# Substitutions at an antibody interface with a plant glutaredoxin

The target is a glutaredoxin domain-containing protein from a flowering plant. Its site combines two helical stretches, neighboring loop and strand residues, and the C-terminal tail.

Target sequence: MALVTALVNERPVVIFSKSSCCMCYTIRTLISSFGANPTVYEVDEHPQGKQIEKELKGLGCKPSVPAVFIGEELIGGANEIMSLHLKGQLVPLLLNANAIWL

Starting antibody Fv: VH: EVQLVQSGAEVKKPGESLKISCKGSGYTFTDGSIGWVRQMPGKGLEWMGIINIEYDHIRYSPSFQGQVTISADKSITTAYLQWSSLKASDTAMYYCARATFIDGKPAVDLWGQGTLVTVSS VL: DIVMTQTPLSSPVTLGQPASISCRSSQSVENDVGDKRLSWLQQRPGQPPRLLIYEASTRASGVPDRFSGSGAGTDFTLKISRVEAEDVGVYYCMQLFEVPLTFGGGTKVEIK

This is the structural model for those sequences.
């Protein structure tokens, strides 16, 4: 967990992604559309991508990407983000994490 | 017409309180955020803070944290900027501005006419 | 805080000639999904600021196409292809990447 913890530290929004993942693109586009500025790690292009993916699976991410951290906390994958969005809870979560100001 | 209309110019003495207003009209007030911007005489623009109207979430510039209070009243579509004790250095033009999304992108797209505040003995 | 540095401070131009204004940020105002949180404002003499360009290159509604923005990361440019008399004023860049939101120092465009 040390690598993932270090990568999300002091960053309001972190998205672990793969360059070929359509759902990853959808999720990061959605979050960005609220004025957030995601840090995106493409695990298939990252030098330590295999270790990152192992740690994400250890956190219960199935599939391993997308994996979204807001305020340094694992929120989940695509289903969890879309559920929050449809319930009107994603924007307040981003505001409370100081990930957006708008 | 979509507009922000600010309260009129103010002439005050040091130590007095002041609350200036910014009324939004022609749009759904909760769809945007209202920011406050200071422009000292002959100077550039300084962001003071912003309020998300829908969620009543306020962020201040560190330079203005504790120096002013930002608030809003949704029932009359009005945002406020207030000082508990004015200083001569508060003499400036104060703008309110709407921050919103245009095609899913943030922008500060609408500005009030400004409120000139003059603080002198 | 992100420091926004504009050059030049003053840009006297002949009517019909181009003007170019540079804005540099102390850190990237472009996020990893490619959004460029950079706007350009125009403030005509005695008037409030007016949005010209948002997201580095997108013109706001009603802004003439002689205004164009470009750039990425930390380096952005506003160009006026043919300056008109109504373009006199001060132009500001503004970053919308993080709080506190910050402005450049301004560039005065004037007709010589």

H: and L: mark the binder's heavy and light chains, each numbered sequentially, and unprefixed residues belong to the target. However believable, all structures and binding effects here are computed, not measured. Each variant is made from and compared with the baseline, the best design so far.

## 1. Position H:59

Q: What follows from changing H:arginine 59 to threonine?

A: The variant is about level by the score, so the baseline stays. H:Arg59 hydrogen-bonds to Asn98 and rests against it, whereas the shorter threonine hardly reaches it. A new hydrogen bond from H:His57 to Asn96 may offset the loss.

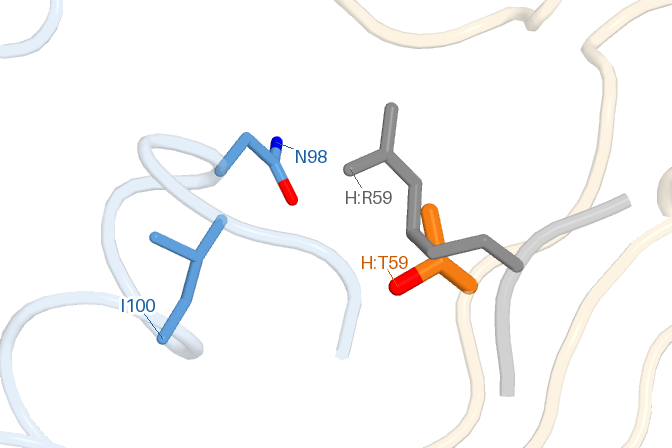
H:arginine 59 to threonine, with the old side chain gray, the new one orange, and target Asn98 and Ile100 blue. Only one of the repeated predictions is pictured each time, with dashes for its possible hydrogen bonds; the text follows the consensus of the predictions, so the two can differ.

## 2. Position L:96

Q: How does L:leucine 96 to isoleucine fare?

A: It is predicted to bind better and becomes the baseline. Both hydrophobic side chains lie against Trp101 in the target's tail, and the variant adds a backbone hydrogen bond to that residue. Leucine has the same backbone atoms, so the bond may reflect loop placement more than a need for isoleucine.

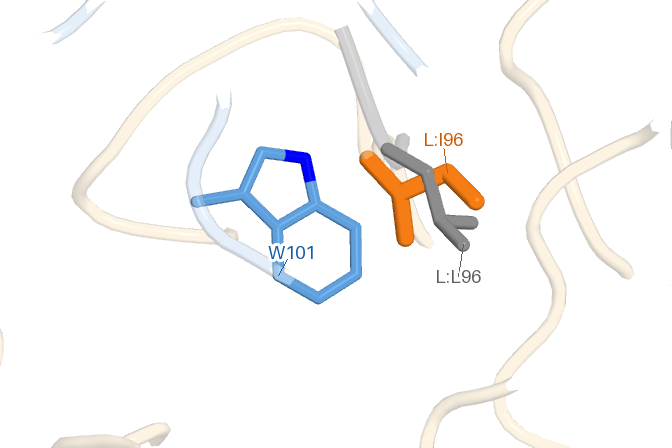
L:leucine 96 to isoleucine beside target Trp101.

## 3. Positions H:55 and H:99

Q: What happens with H:tyrosine 55 to alanine plus H:alanine 99 to valine?

A: The calculation strongly disfavors the pair. H:Tyr55 covers Val91, Pro92 and Leu95, while alanine only grazes Leu95. H:Val99 keeps alanine's contact with Leu102 but loses Trp101. Uncovering the hydrophobic helix patch is a likely cost, though neither substitution is tested alone.

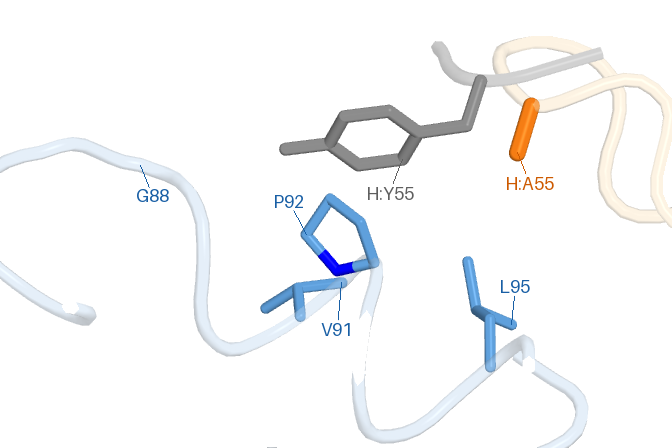
H:tyrosine 55 to alanine near target Val91, Pro92 and Leu95.

## 4. Positions H:33 and H:106

Q: What comes of H:serine 33 to tyrosine with H:proline 106 to serine?

A: This variant is inferior by the score. Tyrosine keeps the Leu102 contact, bonds to its backbone and reaches Trp101. However, H:Ser106 gives up proline's packing against Leu102, and H:His57 loses its bond to the Leu95 backbone. These losses may outweigh the gains.

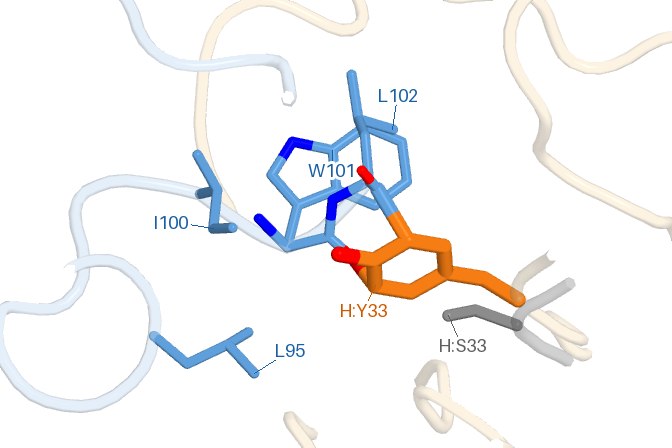
H:serine 33 to tyrosine near target Trp101 and Leu102.

## 5. Positions H:104 and L:37

Q: How do H:glycine 104 to phenylalanine and L:arginine 37 to leucine fare together?

A: They are predicted to bind worse. L:Arg37 hydrogen-bonds to Asn37 and the backbones of Ser32 and Ala36, which leucine's nonpolar side chain cannot do. H:Gly104 brushes Ser33, and phenylalanine finds no lasting partner. The missing polar bonds plausibly contribute.

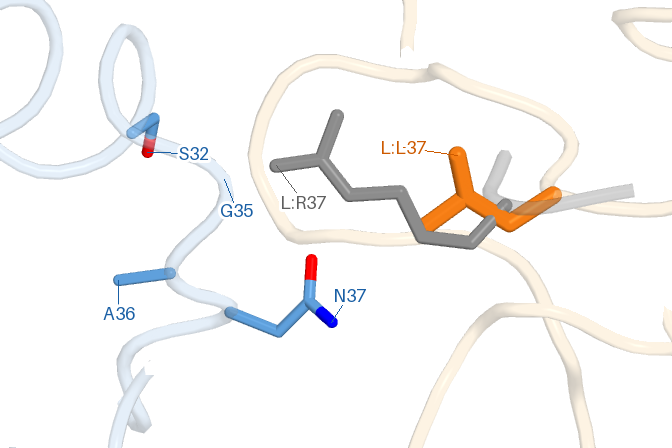
L:arginine 37 to leucine facing target Ser32, Gly35, Ala36 and Asn37.

## 6. Positions L:31 and L:97

Q: What about L:asparagine 31 to serine with L:phenylalanine 97 to alanine?

A: The combination is disfavored by the calculation. Both original residues press against Asn37 and hydrogen-bond to it, L:Phe97 through its backbone, and L:Asn31 also bonds to the Ala36 backbone. The smaller replacements scarcely meet Asn37, suggesting a looser hold on this target loop.

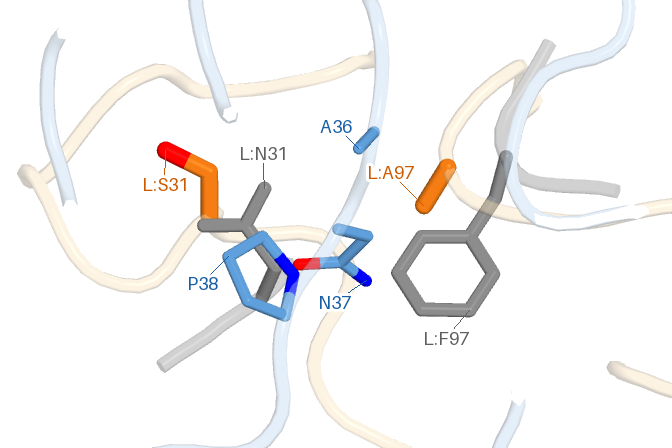
L:asparagine 31 to serine and L:phenylalanine 97 to alanine around target Ala36, Asn37 and Pro38.

## 7. Positions H:57 and H:101

Q: What results from H:histidine 57 to alanine and H:phenylalanine 101 to lysine?

A: Predicted binding is essentially unchanged. Alanine still contacts Leu95 but drops histidine's bond to its backbone. Lysine retains Ser33 while losing phenylalanine's contacts with Phe34 and Leu102. Gains elsewhere, including H:Asn52 against Leu102 and a bond from L:Asn31 to Ser32, may compensate.

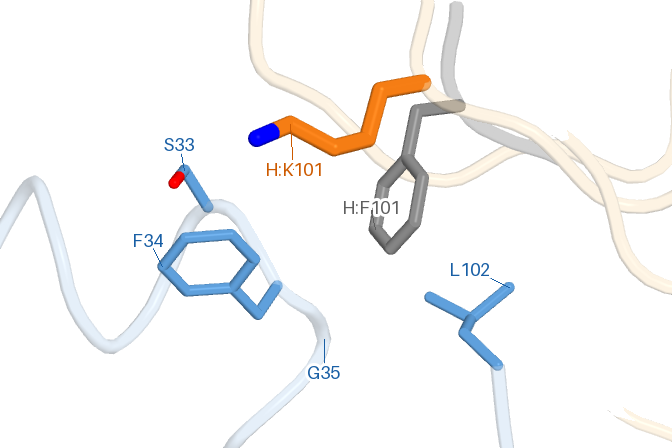
H:phenylalanine 101 to lysine near target Ser33, Phe34 and Leu102.

## 8. Position L:37

Q: What is the effect of L:arginine 37 to lysine?

A: Lysine is superior by the score and joins L:Ile96 in the baseline. It keeps the positive charge and the Asn37 hydrogen bond, but bonds to the backbone at Gly35 instead of Ser32 and Ala36. Nearby, L:Asp32 gains a salt bridge with Arg28, while L:Asn31 loses its hydrogen bonds. Lysine's compact charged tip may suit this loop better.

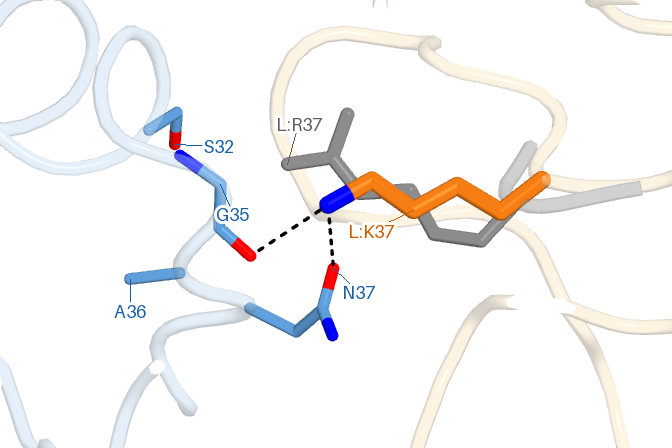
L:arginine 37 to lysine beside target Ser32, Gly35, Ala36 and Asn37.

## 9. Position H:33

Q: How does H:serine 33 to methionine compare?

A: The calculation rates it about the same, and serine stays. Either residue contacts Leu102, so the longer side chain finds no new partner. Elsewhere, L:Asp32 trades its Arg28 salt bridge for contacts with Thr39 and Val40.

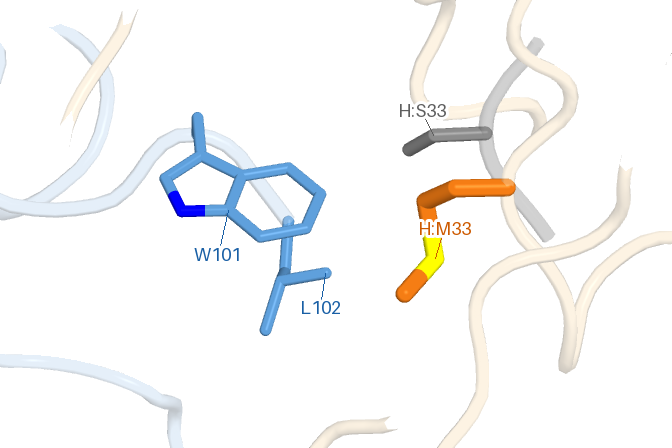
H:serine 33 to methionine next to target Trp101 and Leu102.

## 10. Position L:31

Q: What does L:asparagine 31 to glycine do?

A: It roughly ties by the score and is not kept. Glycine surrenders most of the contact with Asn37, while its neighbors gain contacts with Pro38 and Ser32. L:Asn31 already lacks hydrogen bonds to the target in this baseline, which may make it easier to replace.

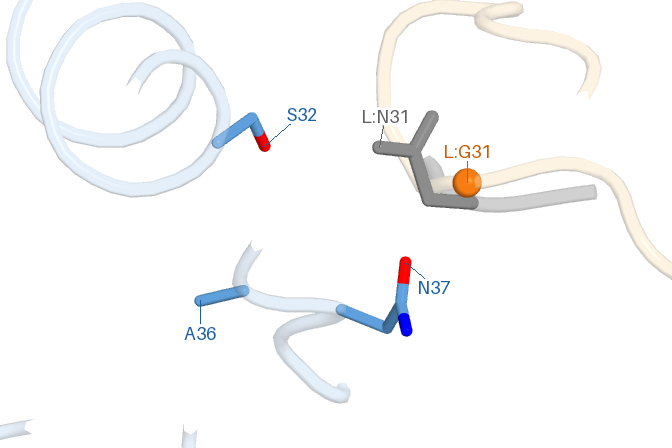
L:asparagine 31 to glycine near target Ser32, Ala36 and Asn37.

## 11. Positions L:33 and L:37

Q: What follows from L:valine 33 to leucine plus L:lysine 37 to serine?

A: The variant is predicted to bind worse. L:Val33 rests against Tyr25, whereas leucine only skims Arg28, Thr29 and Ser32. Serine loses lysine's bonds to Gly35 and Asn37, probably for lack of reach, and the Arg28 salt bridge disappears. Either substitution could contribute.

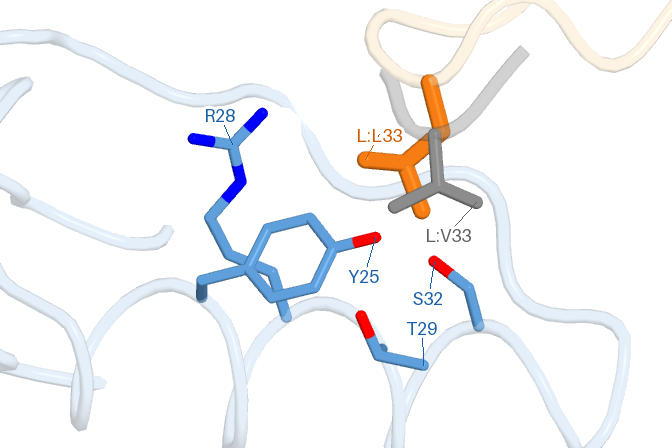
L:valine 33 to leucine along target Tyr25, Arg28, Thr29 and Ser32.

## 12. Positions H:99 and L:37

Q: How does H:alanine 99 to tryptophan fare with L:lysine 37 to tyrosine?

A: The pair is far inferior by the score. Tryptophan keeps the Trp101 contact and adds Leu102, but tyrosine replaces lysine's hydrogen bonds with glancing contacts. Lost polar anchoring, extra bulk beside the tail, or both could explain the drop.

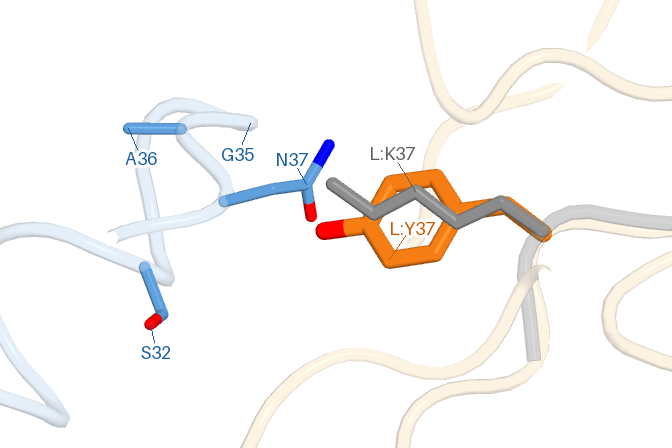
L:lysine 37 to tyrosine facing target Ser32, Gly35, Ala36 and Asn37.

## 13. Positions H:99 and L:35

Q: What about H:alanine 99 to glycine with L:aspartate 35 to leucine?

A: The calculation shows no clear preference, so the baseline holds. Glycine loses alanine's Trp101 contact and only brushes Leu102. At L:35, both aspartate and leucine make marginal contact with Ser32. Neither original side chain appears essential in this combination.

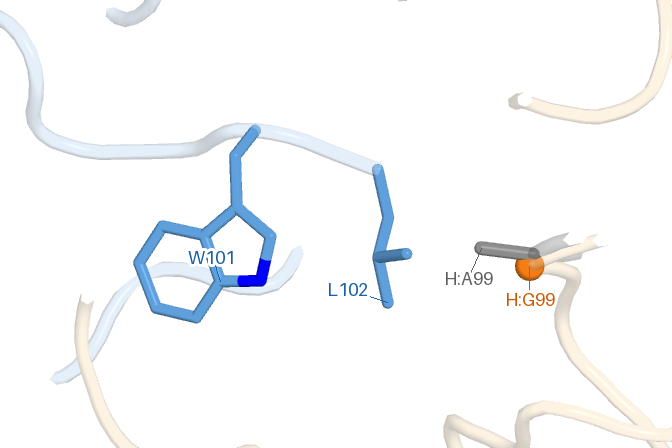
H:alanine 99 to glycine beside target Trp101 and Leu102.

## 14. Position L:35

Q: What happens with L:aspartate 35 to glycine?

A: The calculation disfavors it. Only a faint Ser32 contact is lost, which hardly explains the result. Since leucine is tolerated in variant 13, added flexibility in this binder loop seems a likelier cause than lost charge.

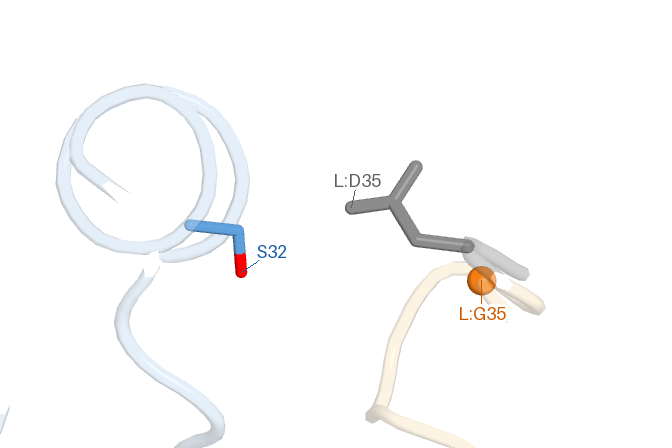
L:aspartate 35 to glycine near target Ser32.

## 15. Positions L:96 and L:99

Q: What results from L:isoleucine 96 to leucine and L:valine 99 to alanine?

A: This variant is favored by the calculation and becomes the baseline. Both positions still contact Trp101. The restored leucine makes the backbone hydrogen bond to Trp101, which isoleucine no longer makes in the preceding baseline. A smaller L:99 may let the loop settle around the ring, but the two effects are not separated.

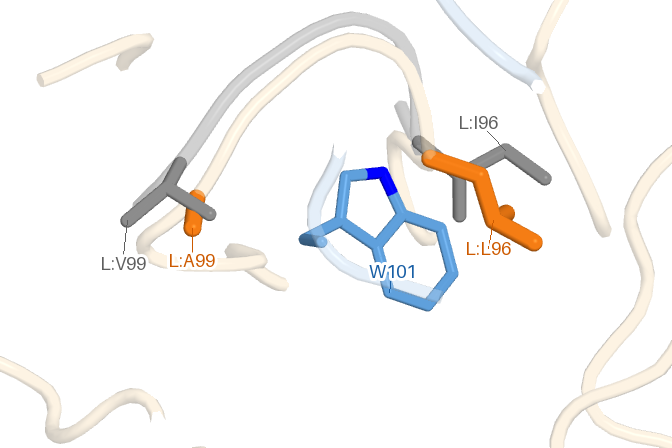
L:isoleucine 96 to leucine and L:valine 99 to alanine around target Trp101.

## 16. Positions H:57 and L:97

Q: How do H:histidine 57 to leucine and L:phenylalanine 97 to valine fare?

A: Together they are predicted to bind far worse. Leucine stays against Leu95 without histidine's bond to its backbone, and valine preserves both Asn37 interactions. H:Asn52 and L:Ala99 lose packing with the tail, while H:Arg59 gains bonds to the target backbone. Variant 7 tolerates losing the same histidine bond, so that loss alone is unlikely to explain so large a drop.

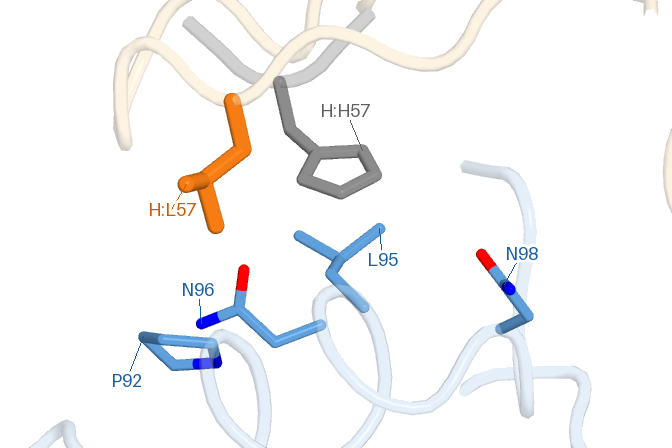
H:histidine 57 to leucine near target Pro92, Leu95, Asn96 and Asn98.

## The resulting design

Variant 15 is the best overall and is far superior to the start by the score. It carries two net substitutions, L:arginine 37 to lysine and L:valine 99 to alanine, and its interface is predicted with confidence.

Final sequence: VH: EVQLVQSGAEVKKPGESLKISCKGSGYTFTDGSIGWVRQMPGKGLEWMGIINIEYDHIRYSPSFQGQVTISADKSITTAYLQWSSLKASDTAMYYCARATFIDGKPAVDLWGQGTLVTVSS VL: DIVMTQTPLSSPVTLGQPASISCRSSQSVENDVGDKKLSWLQQRPGQPPRLLIYEASTRASGVPDRFSGSGAGTDFTLKISRVEAEDVGVYYCMQLFEAPLTFGGGTKVEIK

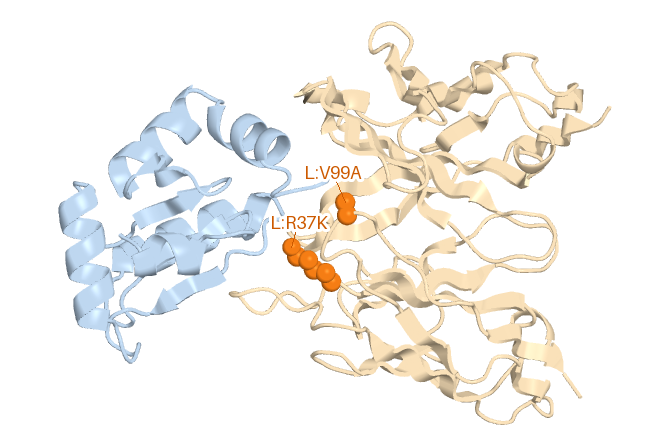
The final complex, with the target pale blue, the binder pale orange, and side chains that differ from the start as orange spheres.

## What this target wants

The predictions favor a hydrophobic cradle for Trp101, built from H:Ile50, L:Leu96, L:Leu101 and small alanines at H:99 and L:99. Alongside it, aromatic H:Tyr55 covers Val91, Pro92 and Leu95, while polar H:His57 and H:Asn52 bond to the target backbone.

At the Gly35 to Asn37 loop, they favor a long, positively charged hydrogen-bond donor at L:37, with lysine ahead of arginine. L:Phe97 lies against Asn37, and acidic L:Asp32 pairs with Arg28.

The predictions argue against glycine at L:35. On the less certain evidence of paired substitutions, they also discourage shrinking H:Tyr55 or L:Phe97, enlarging H:Ala99, and placing leucine, serine or tyrosine at L:37.